# Designing a nanobody against a bacterial isomerase

The target was 5-carboxymethyl-2-hydroxymuconate Delta-isomerase, a bacterial enzyme. The site was a helical surface mixing hydrophobic and charged side chains, and the binder was a 126-residue nanobody. Every structure and binding outcome here was computed rather than measured.

Target sequence: MPHLILECSDNVASAVDFNPLFKTLHQLLADKLPTQITSCKSRIAVYDKYFIGNDFDNGSFVHLTIKILPGRTNELKSKLAQQILDILSAIICRCNFSKTAMSVEILDLSSQYFKK

Starting nanobody: EVQLVESGGGLVQPGGSLRLSCAASGRTVSIYSMAWFRQAPGQEREFVAGINWRDGSTLYADSVRGRFTNSRDNSKNTLYLQMNSLRAEDTAVYYCAADFLALGLRPWSESDFAYWGQGTLVTVSS

In silico complex, binder last:
Amino acid sequence: MPHLILECSDNVASAVDFNPLFKTLHQLLADKLPTQITSCKSRIAVYDKYFIGNDFDNGSFVHLTIKILPGRTNELKSKLAQQILDILSAIICRCNFSKTAMSVEILDLSSQYFKK
Amino acid sequence: EVQLVESGGGLVQPGGSLRLSCAASGRTVSIYSMAWFRQAPGQEREFVAGINWRDGSTLYADSVRGRFTNSRDNSKNTLYLQMNSLRAEDTAVYYCAADFLALGLRPWSESDFAYWGQGTLVTVSS
């Protein structure tokens, strides 16, 4: 039941088409967790007000949170997160945003997770 | 990284058939899209056929639809292009391309692809 939540600065959002990323990540998660691809849901939150480190202008960031059912090992989650970060970095760099702060984390969903 | 090697090009008469192969090696687990492009002398490189590697969905340029067929062998990480009913205008260098994104069914262009082969020449002539 993966939920993918991508948060980014608006300069990145206007330059990058994230639909191929989400399609790729849904296929990757379906293969590696494993899970059903139809259970994967992705969304983007775009921020027009943000501050990064000690920079006063021209910064950009992308942070991807992936929430999955508990029960996978830390080794699997770490390996996936690194692979996903590599994919994210390649997309962002292709769009000339190579200085973007980028991060990926995989979290367990609560034991009180319910769906319909 | 990913390396792509095309083979199967050659000289063929109009109306004939040819089968191109593209063998992928290296970090092939990162491949989610593969395609054929072609470039005739004096022309821009143009999209011919593509495949979304994981779900198998295919795309074709209008000029080749019905005559060319993409297929894949996942166990060998190999993309094939079966070209039937060849015409003089199909004469070109054919390039294999691959990308780490699942590009879907929207139009694919040269700039969508991270990895390229060196090309194989197809000549259709009497």

Numbering runs sequentially along each chain, not by an antibody scheme. In the starting model, the binder's CDR3 loop reached the target's Pro20 to Thr24 and Ala90 to Arg94 stretches. CDR1 touched target Thr24 and Gln27, while CDR2 formed salt bridges with target Lys23 and Asp31. Each variant was built on, and compared with, the best design so far: the baseline.

Variant 1. When Y32F/R54S/F100Y went into the binder, predicted affinity fell sharply. In the baseline, binder Tyr32 lay against target Thr24 and Gln27, Arg54 paired with target Asp31, and Phe100 covered target Ala90, Ile91 and Arg94. All three loops changed together and no reliable pose emerged, so no single mutation could be blamed.

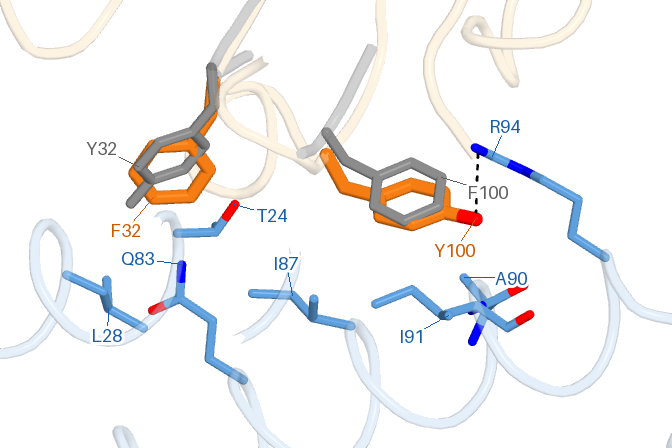
F100Y and Y32F, with old side chains gray, new ones orange and target residues, including Thr24, Ala90 and Ile91, blue. Here and below, any dashes link polar atoms that lie close in one sampled model; the text follows the consensus of the predictions, so the two can differ.

Variant 2. With the binder carrying Y32F/W108Y, predicted affinity fell. Binder Trp108 had made no lasting contact with the target, while Tyr32 lost its hydroxyl beside polar target residues. That hydroxyl may have helped in this arrangement, or the tryptophan may have supported CDR3, but the modelled complex was too uncertain to say.

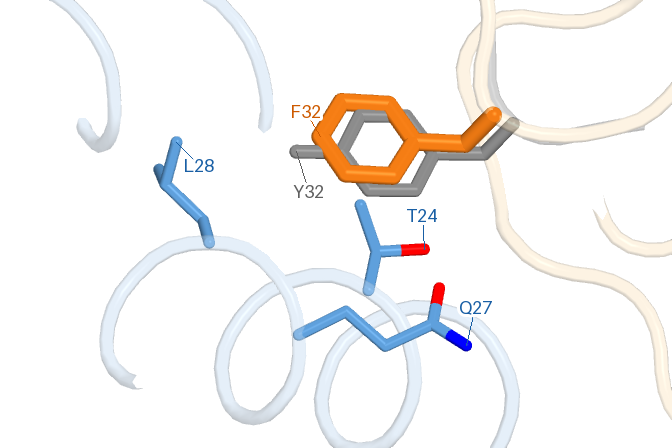
Y32F with target Thr24, Gln27 and Leu28.

Variant 3. The change was R54N/F100H/A114D, and the predicted hold was far looser. Binder Arg54 lost the charge that paired with target Asp31, and histidine offered target Ala90 and Ile91 a more polar ring. Binder Ala114 had only grazed target Arg94. An aspartate there could in principle attract that arginine, but no dependable pose supported the idea.

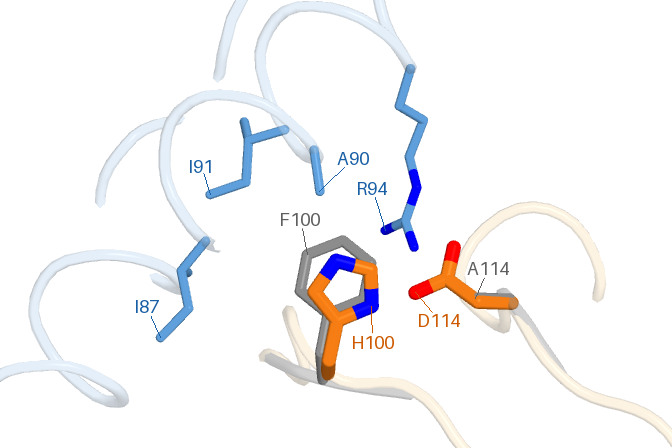
F100H and A114D laid onto the baseline pose, with target Ala90, Ile91 and Arg94.

Variant 4. Predicted binding with Y32P/F100Y/R106G worsened greatly, leaving the binder's placement uncertain. Binder Arg106 had merely brushed target Pro20, whereas Tyr32 and Phe100 had both packed against the site. Proline restricts a backbone and glycine loosens it, so altered loop shapes were one plausible cause.

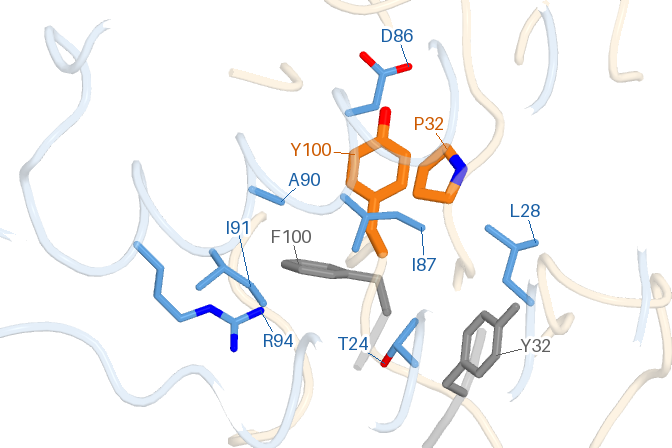
F100Y and Y32P with target Thr24, Leu28, Ala90 and Ile91.

Variant 5. For the modelled complex, D99E/F100M was a strongly affinity-reducing change. Both binder residues had met target Arg94, Asp99 through a salt bridge and Phe100 through packing. Glutamate kept the charge with a longer reach, and methionine stayed hydrophobic without a ring. The lack of a convincing pose suggested that geometry mattered at one or both positions.

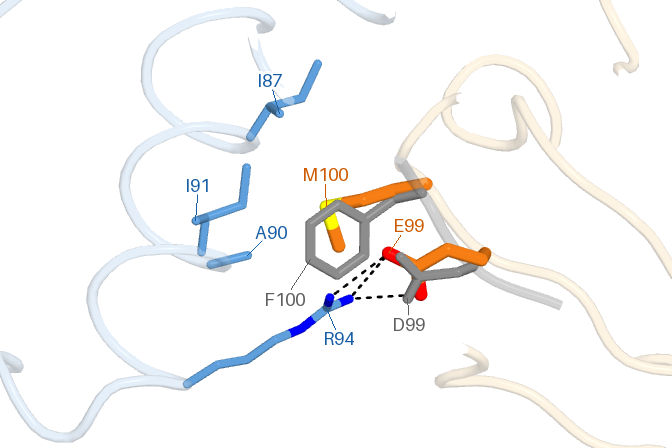
F100M and D99E with target Ile87, Ala90, Ile91 and Arg94.

Variant 6. Versus the baseline, F100Y/L101T/A102I was predicted to be much the weaker binder. Next to Phe100, binder Leu101 had rested on target Pro20 and Ile91, and Ala102 had sat against target Lys23 and Thr24, with a backbone hydrogen bond to the latter. Threonine may have weakened the hydrophobic packing, or isoleucine may have crowded the helix. No trustworthy pose settled the matter, and the starting design remained the baseline.

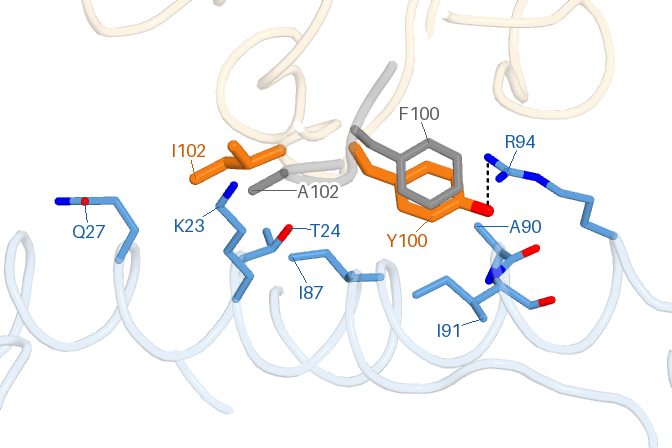
F100Y and A102I with target Lys23, Thr24, Ala90 and Ile91.

Variant 7. When S30D/Y32M/R54F went into the binder, predicted affinity rose. The pose shifted. Binder Ser30 had lacked a steady partner, but Asp30 formed a salt bridge with target Lys32 and a hydrogen bond with target Gln83. Binder Phe54 gave up arginine's salt bridge and packed against target Gln27, Ala30 and Ile37, while Met32 kept none of tyrosine's contacts.

Elsewhere, binder Arg27 gained a salt bridge with target Asp86, Thr28 settled against that same aspartate, and Ile31 met target Leu28, although Ala102 stopped packing against target Thr24. The broader CDR1 contact probably outweighed the losses. All three mutations were carried forward, sharing the credit.

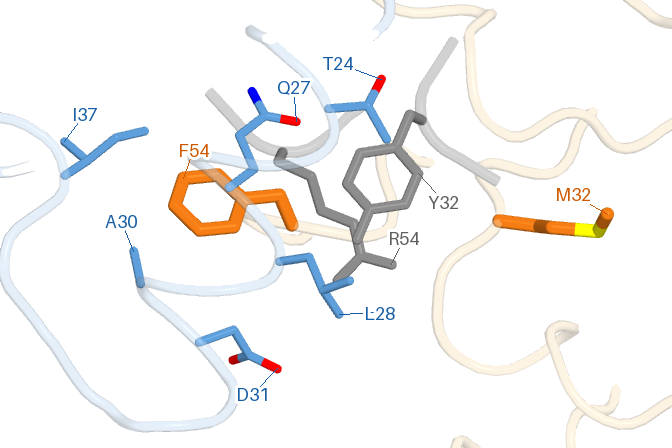
R54F and Y32M with target Thr24, Gln27, Ala30, Asp31 and Ile37.

Variant 8. With the binder carrying D30E/F100Y, predicted affinity rose. Binder Glu30 kept the hydrogen bond to target Gln83 but lost the salt bridge to target Lys32. Binder Tyr100 lay on target Ile87 and Ala90, as phenylalanine had since the shift, and Thr28 gained a hydrogen bond to target Asp86. These contacts did not clearly explain the gain. F100Y had appeared in three losing variants, so either its companions had caused those losses or the shifted pose suited it better. Both mutations joined the baseline.

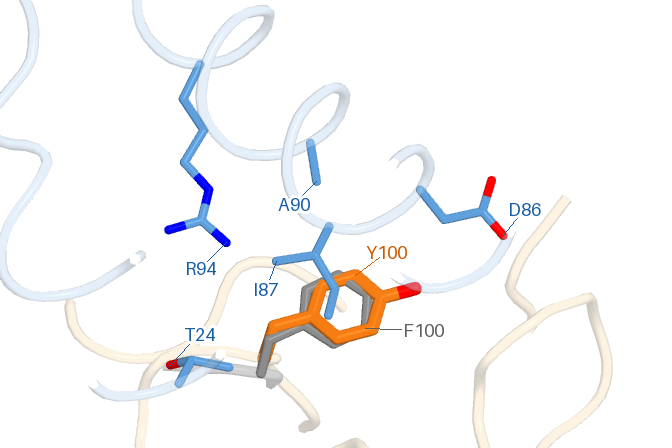
F100Y with target Thr24, Asp86, Ile87 and Ala90.

Variant 9. The change was R27L/Y100G, and the computed hold was far looser. Leucine could not reproduce binder Arg27's salt bridge with target Asp86, and glycine removed the ring covering target Ile87 and Ala90. Either loss might explain why the binder found no settled position.

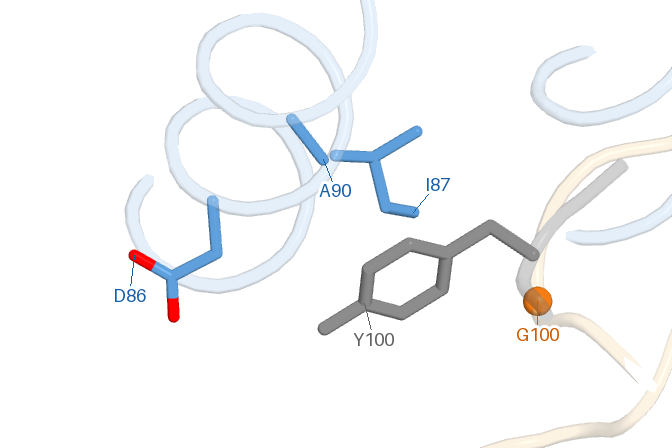
Y100G with target Asp86, Ile87 and Ala90.

Variant 10. Modelled binding with R27W/F54R/Y100W worsened greatly, and no reliable pose remained. Binder position 27 lost its charge beside target Asp86, and position 100 took a bulkier ring. Binder Phe54, by now against target Gln27 and Asp31, reverted to arginine. That original residue may no longer have suited the shifted interface, though either tryptophan could also have been responsible.

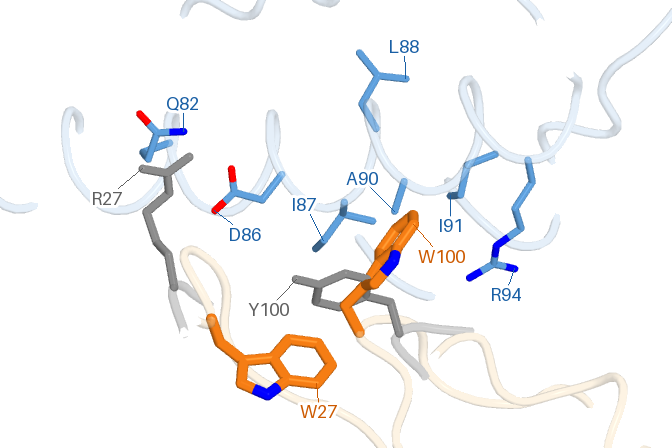
Y100W and R27W laid onto the baseline pose, with target Gln82, Asp86, Ile87 and Ala90.

Variant 11. For the predicted complex, Y100T/L101I was a strongly affinity-reducing change. Threonine offered target Ile87 and Ala90 much less surface than tyrosine had. Binder Leu101 had fitted among target Pro20, Thr24 and Ile91, and isoleucine, which branches nearer the backbone, may have fitted less well. The pose was too uncertain to separate these effects.

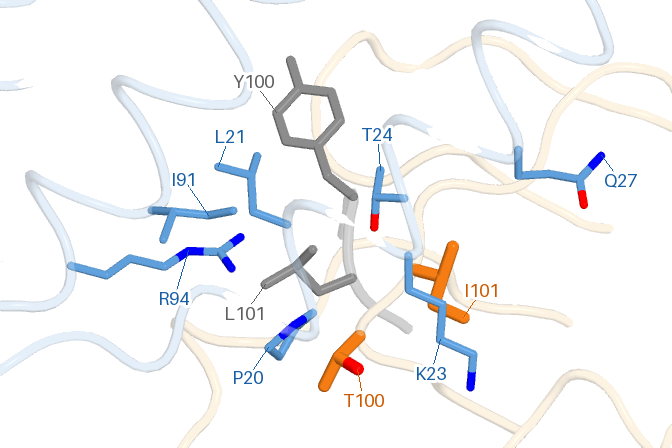
L101I and Y100T with target Pro20, Leu21, Thr24 and Ile91.

Variant 12. Versus the baseline, R27N/Y100S/L101K was expected to bind far more weakly. It removed the binder's charged partner for target Asp86, shrank Tyr100 to a small polar residue, and put a charge where Leu101 had met target Pro20 and Ile91. Any of these could have accounted for the absence of a credible complex.

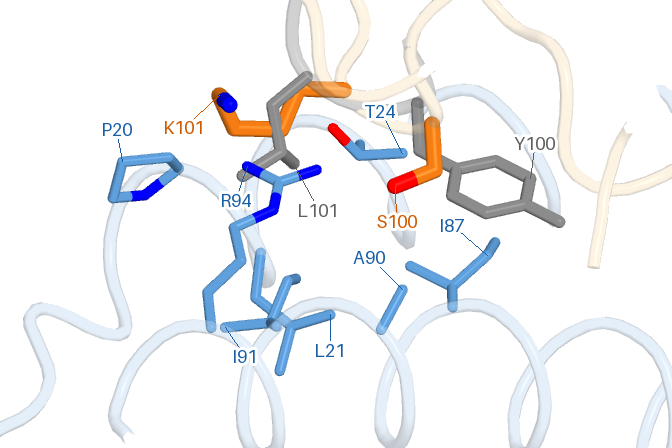
L101K and Y100S laid onto the baseline pose, with target Pro20, Ile87, Ala90 and Ile91.

Variant 13. When F54N/Y100N went into the binder, predicted affinity fell steeply. Two aromatic rings, one against target Gln27 and Asp31 and the other against target Ile87 and Ala90, became small amides. The binder could not be placed with confidence, plausibly because so much packing surface had gone.

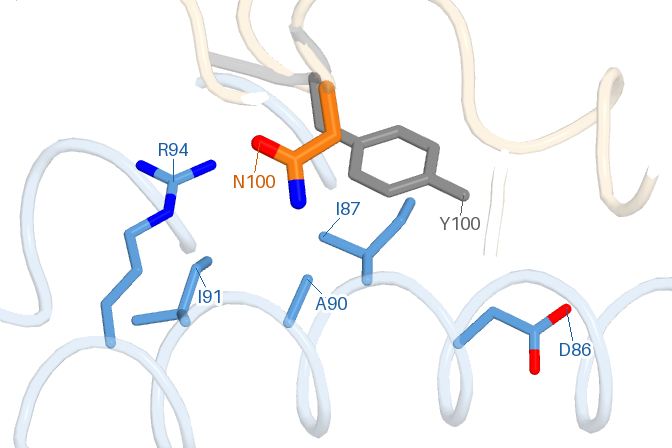
Y100N laid onto the baseline pose, with target Asp86, Ile87 and Ala90.

Variant 14. With the binder carrying I31R/D99N/Y100I, computed affinity dropped sharply. Binder Ile31 had touched target Leu28 and Ile87, a hydrophobic setting likely to disfavor arginine. Asparagine removed binder Asp99's charge opposite target Arg94, and isoleucine lacked Tyr100's flat face. No firm pose showed which mattered most.

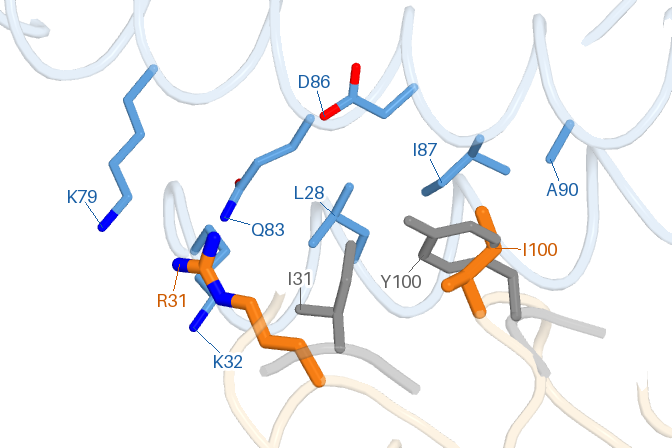
Y100I and I31R laid onto the baseline pose, with target Leu28, Gln83, Ile87 and Ala90.

Variant 15. The change was L103N/A114Y, and the predicted hold was tighter. Binder Leu103 had leaned on two polar target residues, Thr24 and Gln27. Asn103 instead hydrogen-bonded to target Thr24 and the backbone of target Pro20, while resting against target Lys23. Binder Tyr114 packed against target Arg94, which alanine had scarcely reached.

Binder Thr28 also gained contact with target Ile87, while Arg27 left target Gln82 and Leu101 left target Thr24. Better polar matching and added packing probably helped, though neither mutation was tested alone. Both entered the baseline.

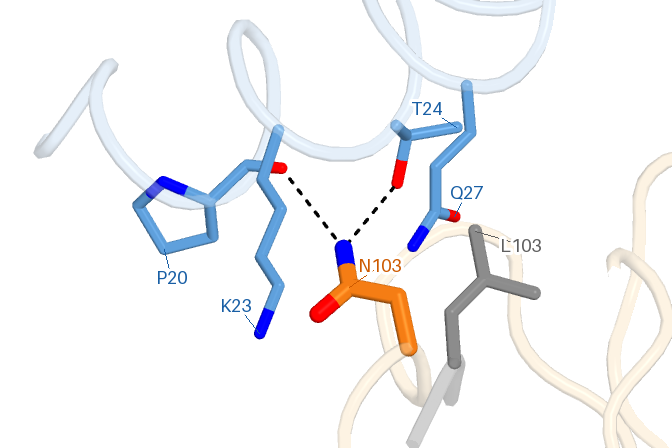
L103N with target Pro20, Lys23, Thr24 and Gln27.

Variant 16. Predicted binding with E30Y/F54N worsened greatly. A bulky ring replaced binder Glu30, the hydrogen-bond partner of target Gln83, and binder Phe54 lost its ring beside target Gln27 and Asp31. No dependable pose emerged, and the baseline stood. Every variant containing Asn54 had fared badly, though always alongside other mutations.

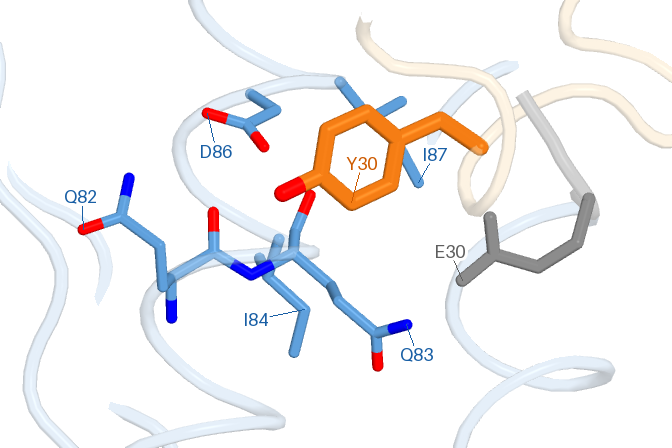
E30Y laid onto the baseline pose, with target Gln82, Gln83, Asp86 and Ile87.

The best design was variant 15, which carried S30E/Y32M/R54F/F100Y/L103N/A114Y relative to the start. It was predicted to bind far better than the starting nanobody, with a confidently modelled interface.

Final nanobody: EVQLVESGGGLVQPGGSLRLSCAASGRTVEIMSMAWFRQAPGQEREFVAGINWFDGSTLYADSVRGRFTNSRDNSKNTLYLQMNSLRAEDTAVYYCAADYLANGLRPWSESDFYYWGQGTLVTVSS

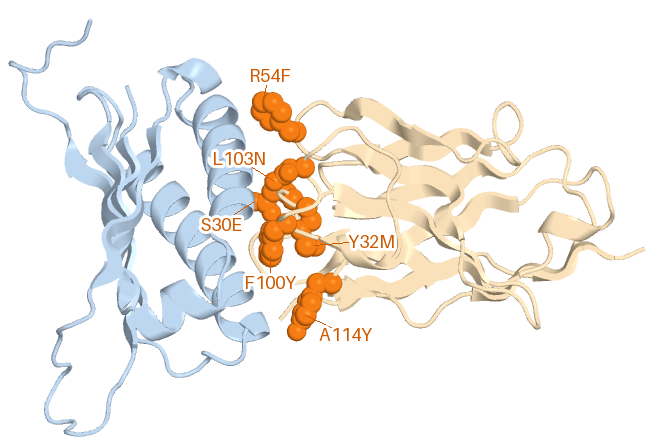
The whole final complex, with the target pale blue, the binder pale orange and side chains that differ from the start as orange spheres.

The predictions favored a binder with a hydrophobic center: Ile31 against target Leu28 and Ile87, Tyr100 against target Ile87 and Ala90, and Leu101 against target Pro20, Leu21 and Ile91. The binder's aromatic Trp53 and Phe54 extended that packing around target Gln27, and Tyr114 covered target Arg94. Around the center, they favored matched polar partners: binder Arg27 and Thr28 for target Asp86, Glu30 for target Gln83, Asp99 for target Arg94, and Asn103 for target Thr24 and the Pro20 backbone.

They disfavored variants that put anything tried other than phenylalanine or tyrosine at binder position 100, placed a small polar residue at 54, or replaced Arg27, Ile31, Asp99 or Leu101. Because mutations always came in groups, each warning was tentative. Overall, the predictions favored keeping the hydrophobic center and the salt bridges to target Asp86 and Arg94 intact, then adding hydrogen bonds and packing at the edges.